# Binding a SprT-like domain from Halorhodospira

The target was a SprT-like domain-containing protein from Halorhodospira, possibly a single domain of a longer chain. Its site spanned helices, strands and loops and was rich in arginine.

Target sequence: MPTSVAERARFVERETRTWWDRFGTTYPRLNRVATPKVEWLRRGSTAGRADLRRWVVAFNRPMLRRDDGFRIILPDTVVHELAHLAAFHLYDSRGHDAAWRGMMERMGVPPRRTHDLDVTGLPGVQRRWRYRCGCGEVQLSTTRHNRILRGTQIYRCARCHRQLERAED

Starting minibinder, 69 residues: QDVYFTEKERERDRRLSEREIRETIEEIREQLLSGRPNEKRIEELLNRLDENIEEYRKTLPGGGDIYEY

In silico complex, binder last:
């Protein structure tokens, strides 16, 4: 088991290719699709990011400092982000929809929208704010939350397009 | 990605993000040039700047195609 951040990062990069190959085994239409590039996030509470336009997956490097963070990144976060790219390519999936969920389940990783890692001590962690639409809840950044409070912007749910309103804590 | 944007709404968010980035940078500059910089306040401003930049990125072409966990 790798123990340094650098060894863990190299391991995650290798395992990302291995997991992409597994996606291609399960979904043969992915076989000629390039392995996504891996990038590293330097701060924040986001465990991973999938960039559909750049064909990139990114993972939180500071989380690798701890064993529990490393276990959230590999395999769960890796599979989570690869599933976004795979589901987009195959089904034009966007977000955490049924196609994405189905892929997560077939790959053996629970299809959670958020992780529950204790982010105490990680650099750049920001509070998230609960908002509600006609179809569920959305978490907004402090930046967007403050814009709503100031009255300088409103936001709409990506799924139902209804205006987001503050959910009580 | 969790938020729907028309092009006009995206442009408005972009302008807000640009202003907020400039404002956060000015607050950092003020802290650094003071006779007694406050490290905790500077760290808070750097965290805010990072969020401002991420919000700006979401307003660029292809920004709606970024998904986070």
């Amino acid at each position: 088991m790798p123990t340094s951040v650098a060894e863990r990062a190299r391991f995650v990069e290798r395992e990302t290719r291995t997991w992409w190959d597994r996606f291609g085994t399960t979904y043969p239409r992915l076989n000629r699709v390039a392995t996504p590039k891996v990038e590293w996030l330097r701060r924040g509470s986001t465990a991973g990011r999938a960039d559909l336009r750049r064909w990139v997956v990114a993972f939180n490097r500071p989380m690798l400092r701890r064993d529990d963070g490393f276990r959230i990144i590999l395999p769960d976060t890796v599979v989570h982000e690869l599933a976004h790219l795979a589901a987009f390519h195959l089904y034009d999936s966007r977000g955490h929809d049924a196609a994405w969920r189905g892929m997560m389940e077939r790959m053996g990783v629970p299809p959670r929208r958020t992780h529950d890692l204790d982010v105490t001590g990680l650099p750049g962690v920001q509070r998230r704010w609960r908002y509600r639409c006609g179809c569920g809840e959305v978490q907004l950044s402090t930046t967007r939350h403050n814009r709503i409070l100031r009255g300088t912007q409103i936001y709409r749910c990506a799924r139902c397009h209804r205006q987001l309103e503050r959910a009580e804590d | 990605q969790d938020v729907y944007f028309t092009e006009k709404e995206r442009e408005r968010d972009r302008r807000l993000s640009e202003r907020e980035i400039r404002e956060t940078i000015e607050e950092i500059r003020e802290q650094l040039l003071s006779g007694r910089p406050n490290e905790k306040r500077i760290e808070e401003l750097l965290n805010r700047l990072d969020e401002n930049i991420e919000e700006y990125r979401k307003t660029l072409p292809g920004g709606g195609d970024i998904y986070e966990y």

The binder's opening loop lay along target Y155 and R156, its first helix faced R147, and its second ran past R43 and T143. Its closing strand paired with the target backbone at A47, G48 and A50.

All structures were computed, and so was every verdict on whether binding rose, fell or held. Each candidate made two substitutions in the working design, the best so far. Substituted positions belong to the binder, and the residues they touch belong to the target.

## L46R and E68Y

L46, in the second helix, had no steady contact. Strand residue E68 rested against target T46 and formed a salt bridge with R49. Predicted binding held level. R46 found no steady partner, while Y68 kept the packing without the bridge, suggesting that this charge pair was dispensable.

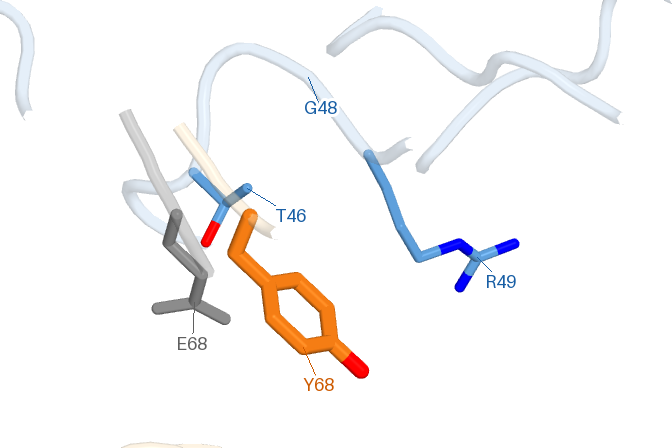
E68Y beside target T46, G48 and R49, with the old side chain gray, the new one orange and target residues blue. In every panel, a dashed line is a polar contact in that particular model; a bond that most other predictions lack is treated as absent in the text.

## Y67F and Y69Q

Both tyrosines made backbone hydrogen bonds from the strand. Y67 lay against target L52, H84, R94 and G95, and Y69 against T77, H80 and R113 through H115. The candidate underperformed in silico and could not be placed reliably. Losing the ring at 69 seemed the more drastic change, but its effect was not isolated.

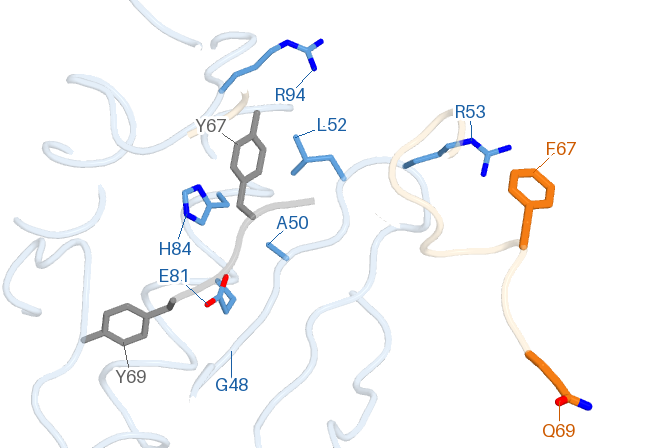
Y67F and Y69Q laid onto the earlier pose, near target A50, L52, H84 and R94.

## D2N and Y4Q

In the opening loop, D2 paired with target R113, and Y4 leaned on R156 and H161. The prediction scarcely moved. Those side-chain contacts vanished, but backbone hydrogen bonds to A158 and R156 survived and may have sufficed to hold the loop.

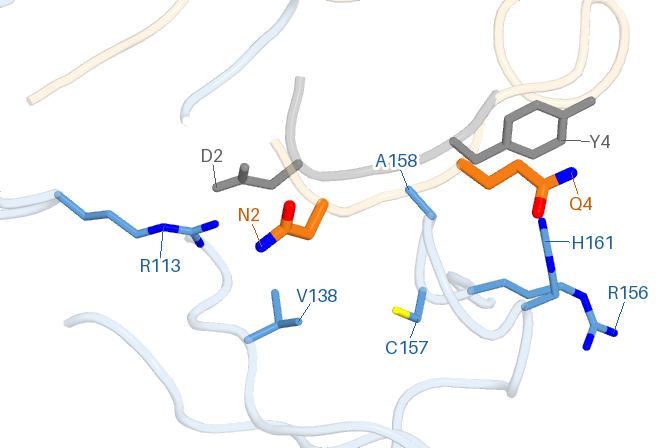
D2N and Y4Q near target R113, R156, A158 and H161.

## D13F and Y67I

D13, in the first helix, formed a salt bridge with target R147 and hydrogen bonds with Q153 and Y155; Y67 lay by L52 and H84. The candidate matched the working design in silico. F13 traded the polar bonds for packing on Q153, and I67 kept all the tyrosine's partners except G95. Nonpolar contact apparently served at both positions.

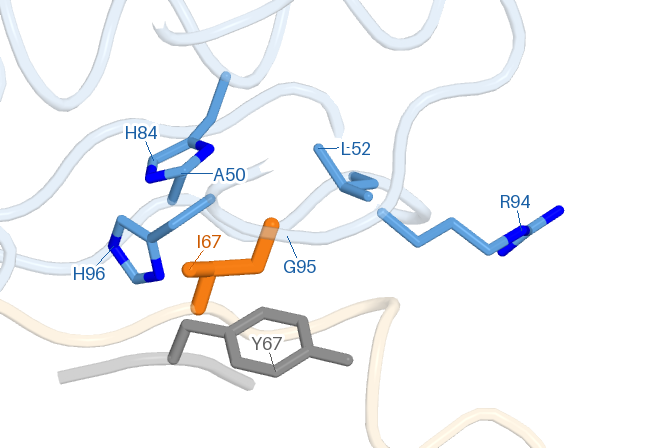
Y67I beside target L52, H84, R94 and G95.

## Y67D and E68F

Y67 packed beside target L52 and H84, while E68 paired with R49. The result was a predicted loss, with no dependable pose. Since an aromatic residue had been tolerated at 68, the likelier cause was the short, charged aspartate on a surface that had accepted larger, less polar side chains.

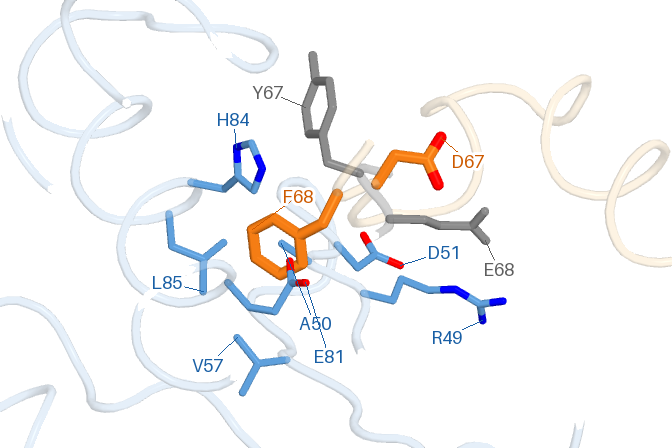
Y67D and E68F laid onto the earlier pose, near target R49, A50 and H84.

## G62W and Y69W

Loop residue G62 grazed target R53, and Y69 lay among T77, H80 and H115. Neither a gain nor a loss was predicted. W62 made no lasting contact. W69 retained the tyrosine's partners, reached D76 and hydrogen-bonded to the backbone from R112 to T114, so a larger ring seemed to fit without advantage.

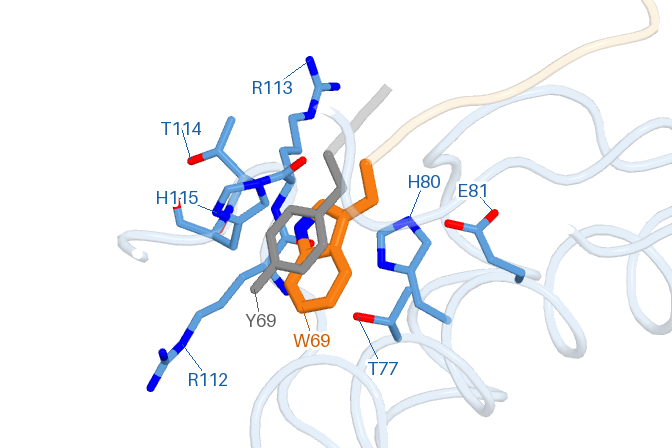
Y69W among target T77, H80, R113 and H115.

## E9D and D50Q

E9, in the first helix, formed a salt bridge with target R156; D50, in the second, rested on R43. Computed binding stayed much the same. The shorter D9 lost its bridge, while Q50 added a hydrogen bond to R43. The effects may have been small or may have cancelled.

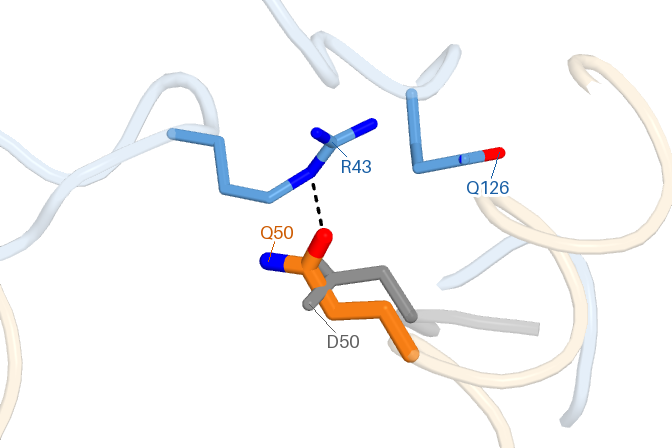
D50Q near target R43 and Q126.

## E51Q and E68D

E51, in the second helix, lay along target S141 to T143 and hydrogen-bonded to the backbone there. E68 paired with R49. The prediction was essentially unchanged. Q51 shifted to Q126, and D68 kept the salt bridge, suggesting that either acid could reach R49.

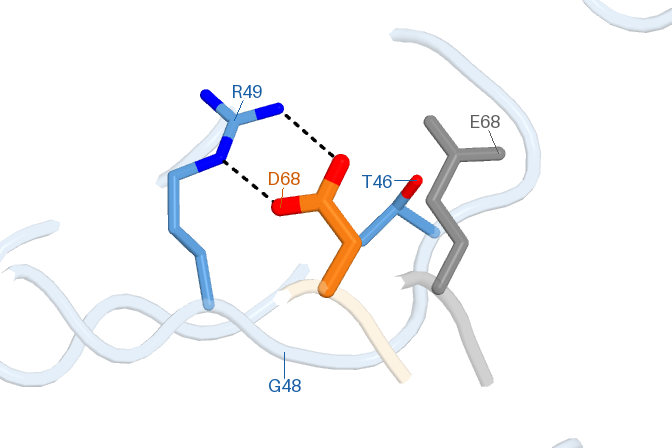
E68D beside target T46, G48 and R49.

## D13V and E43D

D13 bonded to target R147, Q153 and Y155, whereas E43, in the second helix, had no steady partner. This candidate outperformed the working design in silico and replaced it. V13 packed against Q153 and Y155, and binder D43 brushed target R43. A compact nonpolar group may have suited the tyrosine's ring better than a carboxylate, though neither substitution was tested alone.

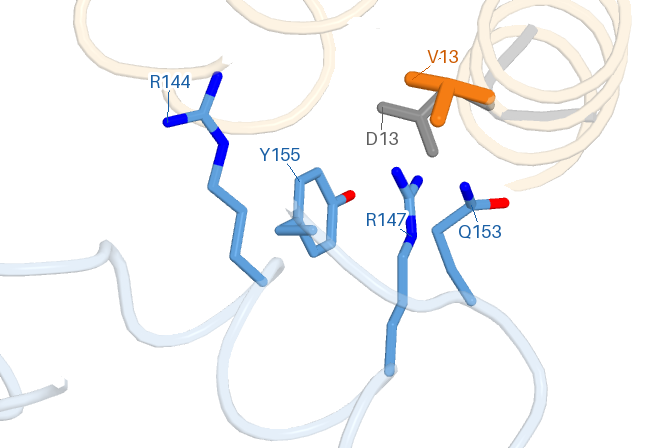
D13V among target R144, R147, Q153 and Y155.

## D2P and E51K

D2 now paired with target R144, and E51 hydrogen-bonded to T143. A predicted loss followed. P2 only skimmed A158, and K51 kept just its contact with Q126. Removing two acids and adding a positive charge probably suited this arginine-rich surface poorly.

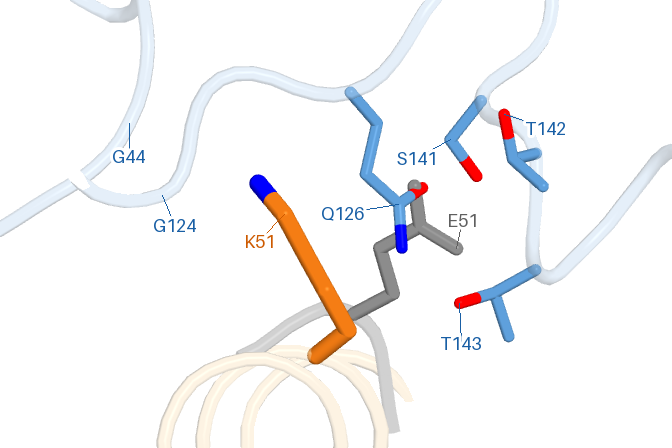
E51K near target Q126, S141, T142 and T143.

## E55I and P61S

E55, in the second helix, formed salt bridges with target R144 and R147 and a hydrogen bond with Y155. Loop residue P61 bonded to R53 through its backbone. The predicted loss was large. I55 merely rested on T143, and S61 had no steady contact. Isoleucine could not replace the charged network, a plausible cause, although losing proline may also have loosened the loop.

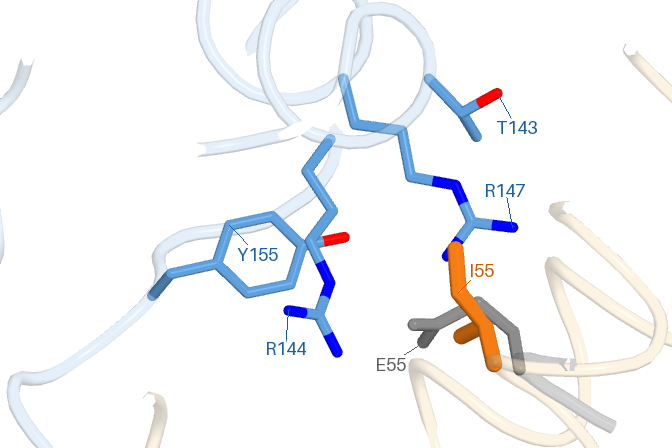
E55I among target T143, R144, R147 and Y155.

## F5G and L46A

F5 packed on target Y155, and L46 now lay against R43. The candidate underperformed badly in silico. G5 lost contact, A46 hardly reached R43, and neighboring binder V3 and Y4 also lost interactions. Exchanging a ring for flexible glycine probably unsettled the opening loop, perhaps compounded by the smaller side chain at 46.

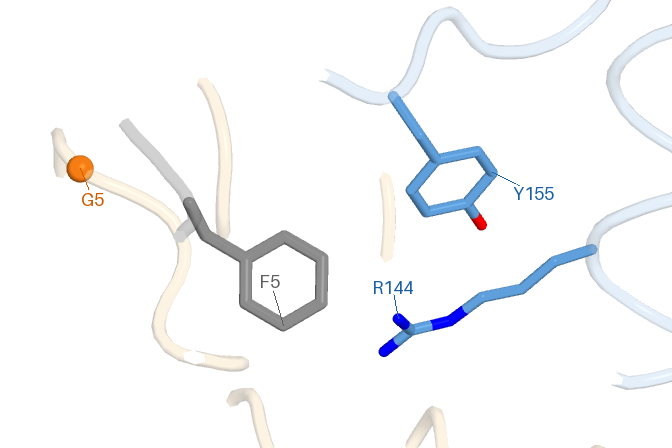
F5G beside target R144 and Y155.

## E9Y and D50S

E9 and D50 formed salt bridges with target R156 and R43, respectively. The outcome was a steep predicted loss. Both replacements made only glancing contact, and binder V13 lost its packing. Because the earlier E9D and D50Q pair had been tolerated without either bridge, charge alone seemed an incomplete explanation; the bulky tyrosine may have disturbed the first helix's fit.

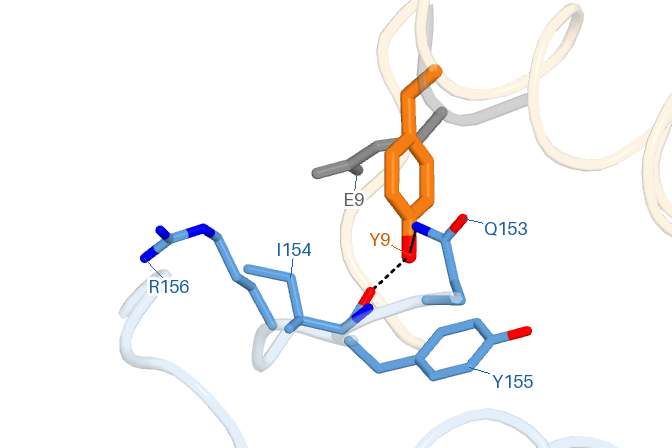
E9Y near target Q153, I154, Y155 and R156.

## N47D and G62N

N47, in the second helix, hydrogen-bonded to target R43 and Q126, while G62 grazed R53. A predicted gain made this the working design. D47 formed a salt bridge with R43 while keeping its hold on Q126, and N62 settled against R94. Adding charge beside arginine with little change in shape was a likely benefit, though N62 may have contributed.

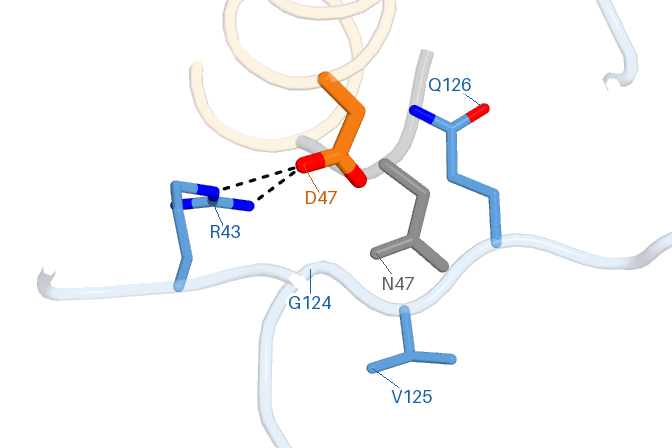
N47D beside target R43, G124 and Q126.

## E51S and Y67I

E51 touched target Q126 and hydrogen-bonded to T143; Y67 lay against L52, H84, R94 and G95. The candidate drew level in silico. S51 kept a hydrogen bond to T143, and I67 again lost only G95. Neither the acid nor the ring appeared essential.

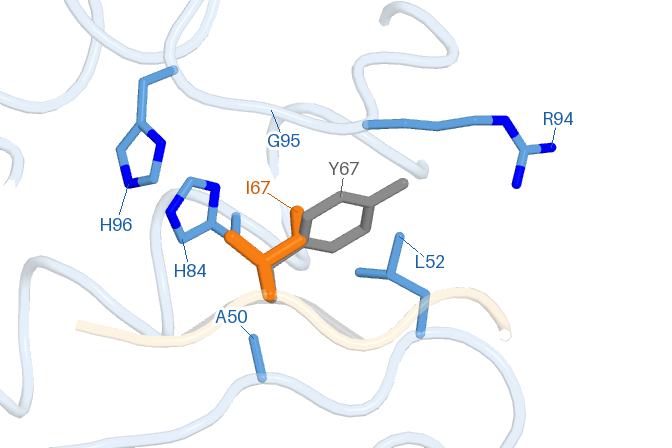
Y67I among target L52, H84, R94 and G95.

## N52L and Y67D

N52, in the second helix, hydrogen-bonded to target R147, and Y67 covered L52 and H84. Here the predicted loss was severe. The new leucine could not make that hydrogen bond, and D67 lost packing against target L52 and R94. Both candidates carrying Y67D had fared poorly, which implicated the aspartate without clearing the leucine.

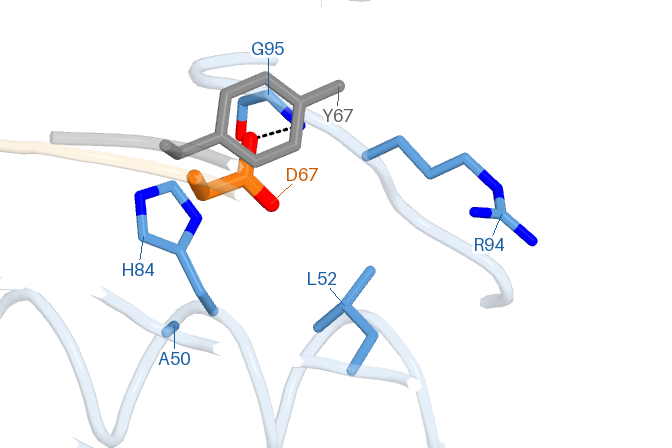
Y67D among target A50, L52, H84 and R94.

## Y4Q and E51Q

Y4 leaned on target R156 and H161, and E51 bonded to T143. The candidate underperformed the working design in silico. Q4 hydrogen-bonded to H161 but lost packing on R156, while Q51 touched only Q126. Each had been tolerated in another pairing on the starting design, so small costs may have accumulated, or the changed background mattered.

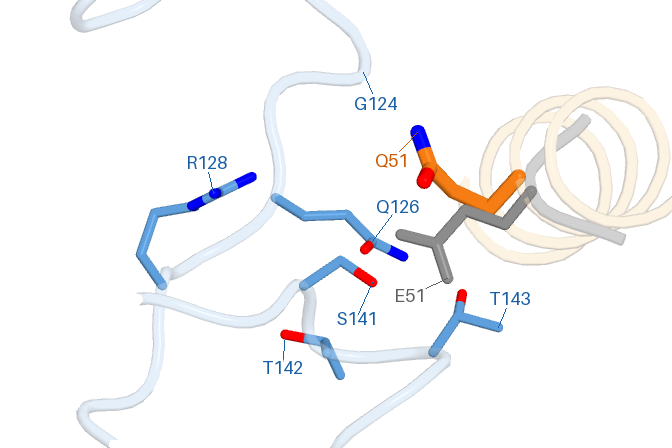
E51Q near target Q126, S141, T142 and T143.

## K58E and E68D

K58, in the second helix, sat close to the like-charged target R144, and E68 paired with R49. The substitutions brought a predicted gain and were kept. E58 scarcely touched R144, and D68 preserved the salt bridge. As E68D had appeared earlier without a gain, relief of repulsion at 58 was the likelier explanation.

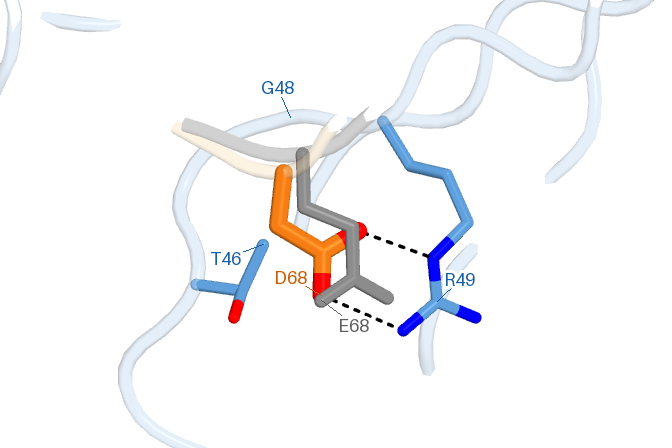
E68D next to target T46, G48 and R49.

## What the predictions favored

The best design carried D13V, E43D, N47D, K58E, G62N and E68D. It far outperformed the starting design in silico and had a confidently modelled interface.

Final sequence: QDVYFTEKERERVRRLSEREIRETIEEIREQLLSGRPNEKRIDELLDRLDENIEEYRETLPNGGDIYDY

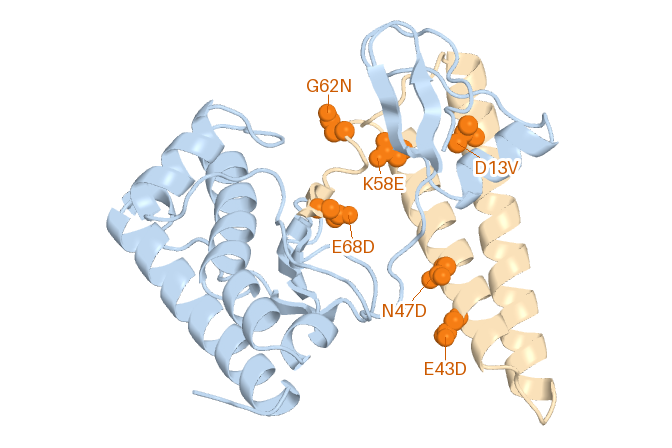
The final complex, with the target pale blue, the binder pale orange and side chains that differ from the start as orange spheres.

The predictions favored acidic binder residues facing the target's arginines: E55 at R144 and R147, D47 and D50 at R43, and E9 at R156. Near target Y155 and Q153, they favored a ring at binder position 5 and a compact nonpolar side chain at 13. Binder N52 supplied a further hydrogen bond to target R147.

The binder's closing strand combined backbone pairing with side-chain packing. Tyrosine or isoleucine served at 67, and tyrosine or tryptophan at 69, while 68 accepted either acid or tyrosine.

Since substitutions came in pairs, the cautions remained inferences. The predictions argued against lysine at binder positions 51 and 58, aspartate at 67, glycine at 5, tyrosine at 9, glutamine at 69, and nonpolar replacements for the polar residues at 52 and 55.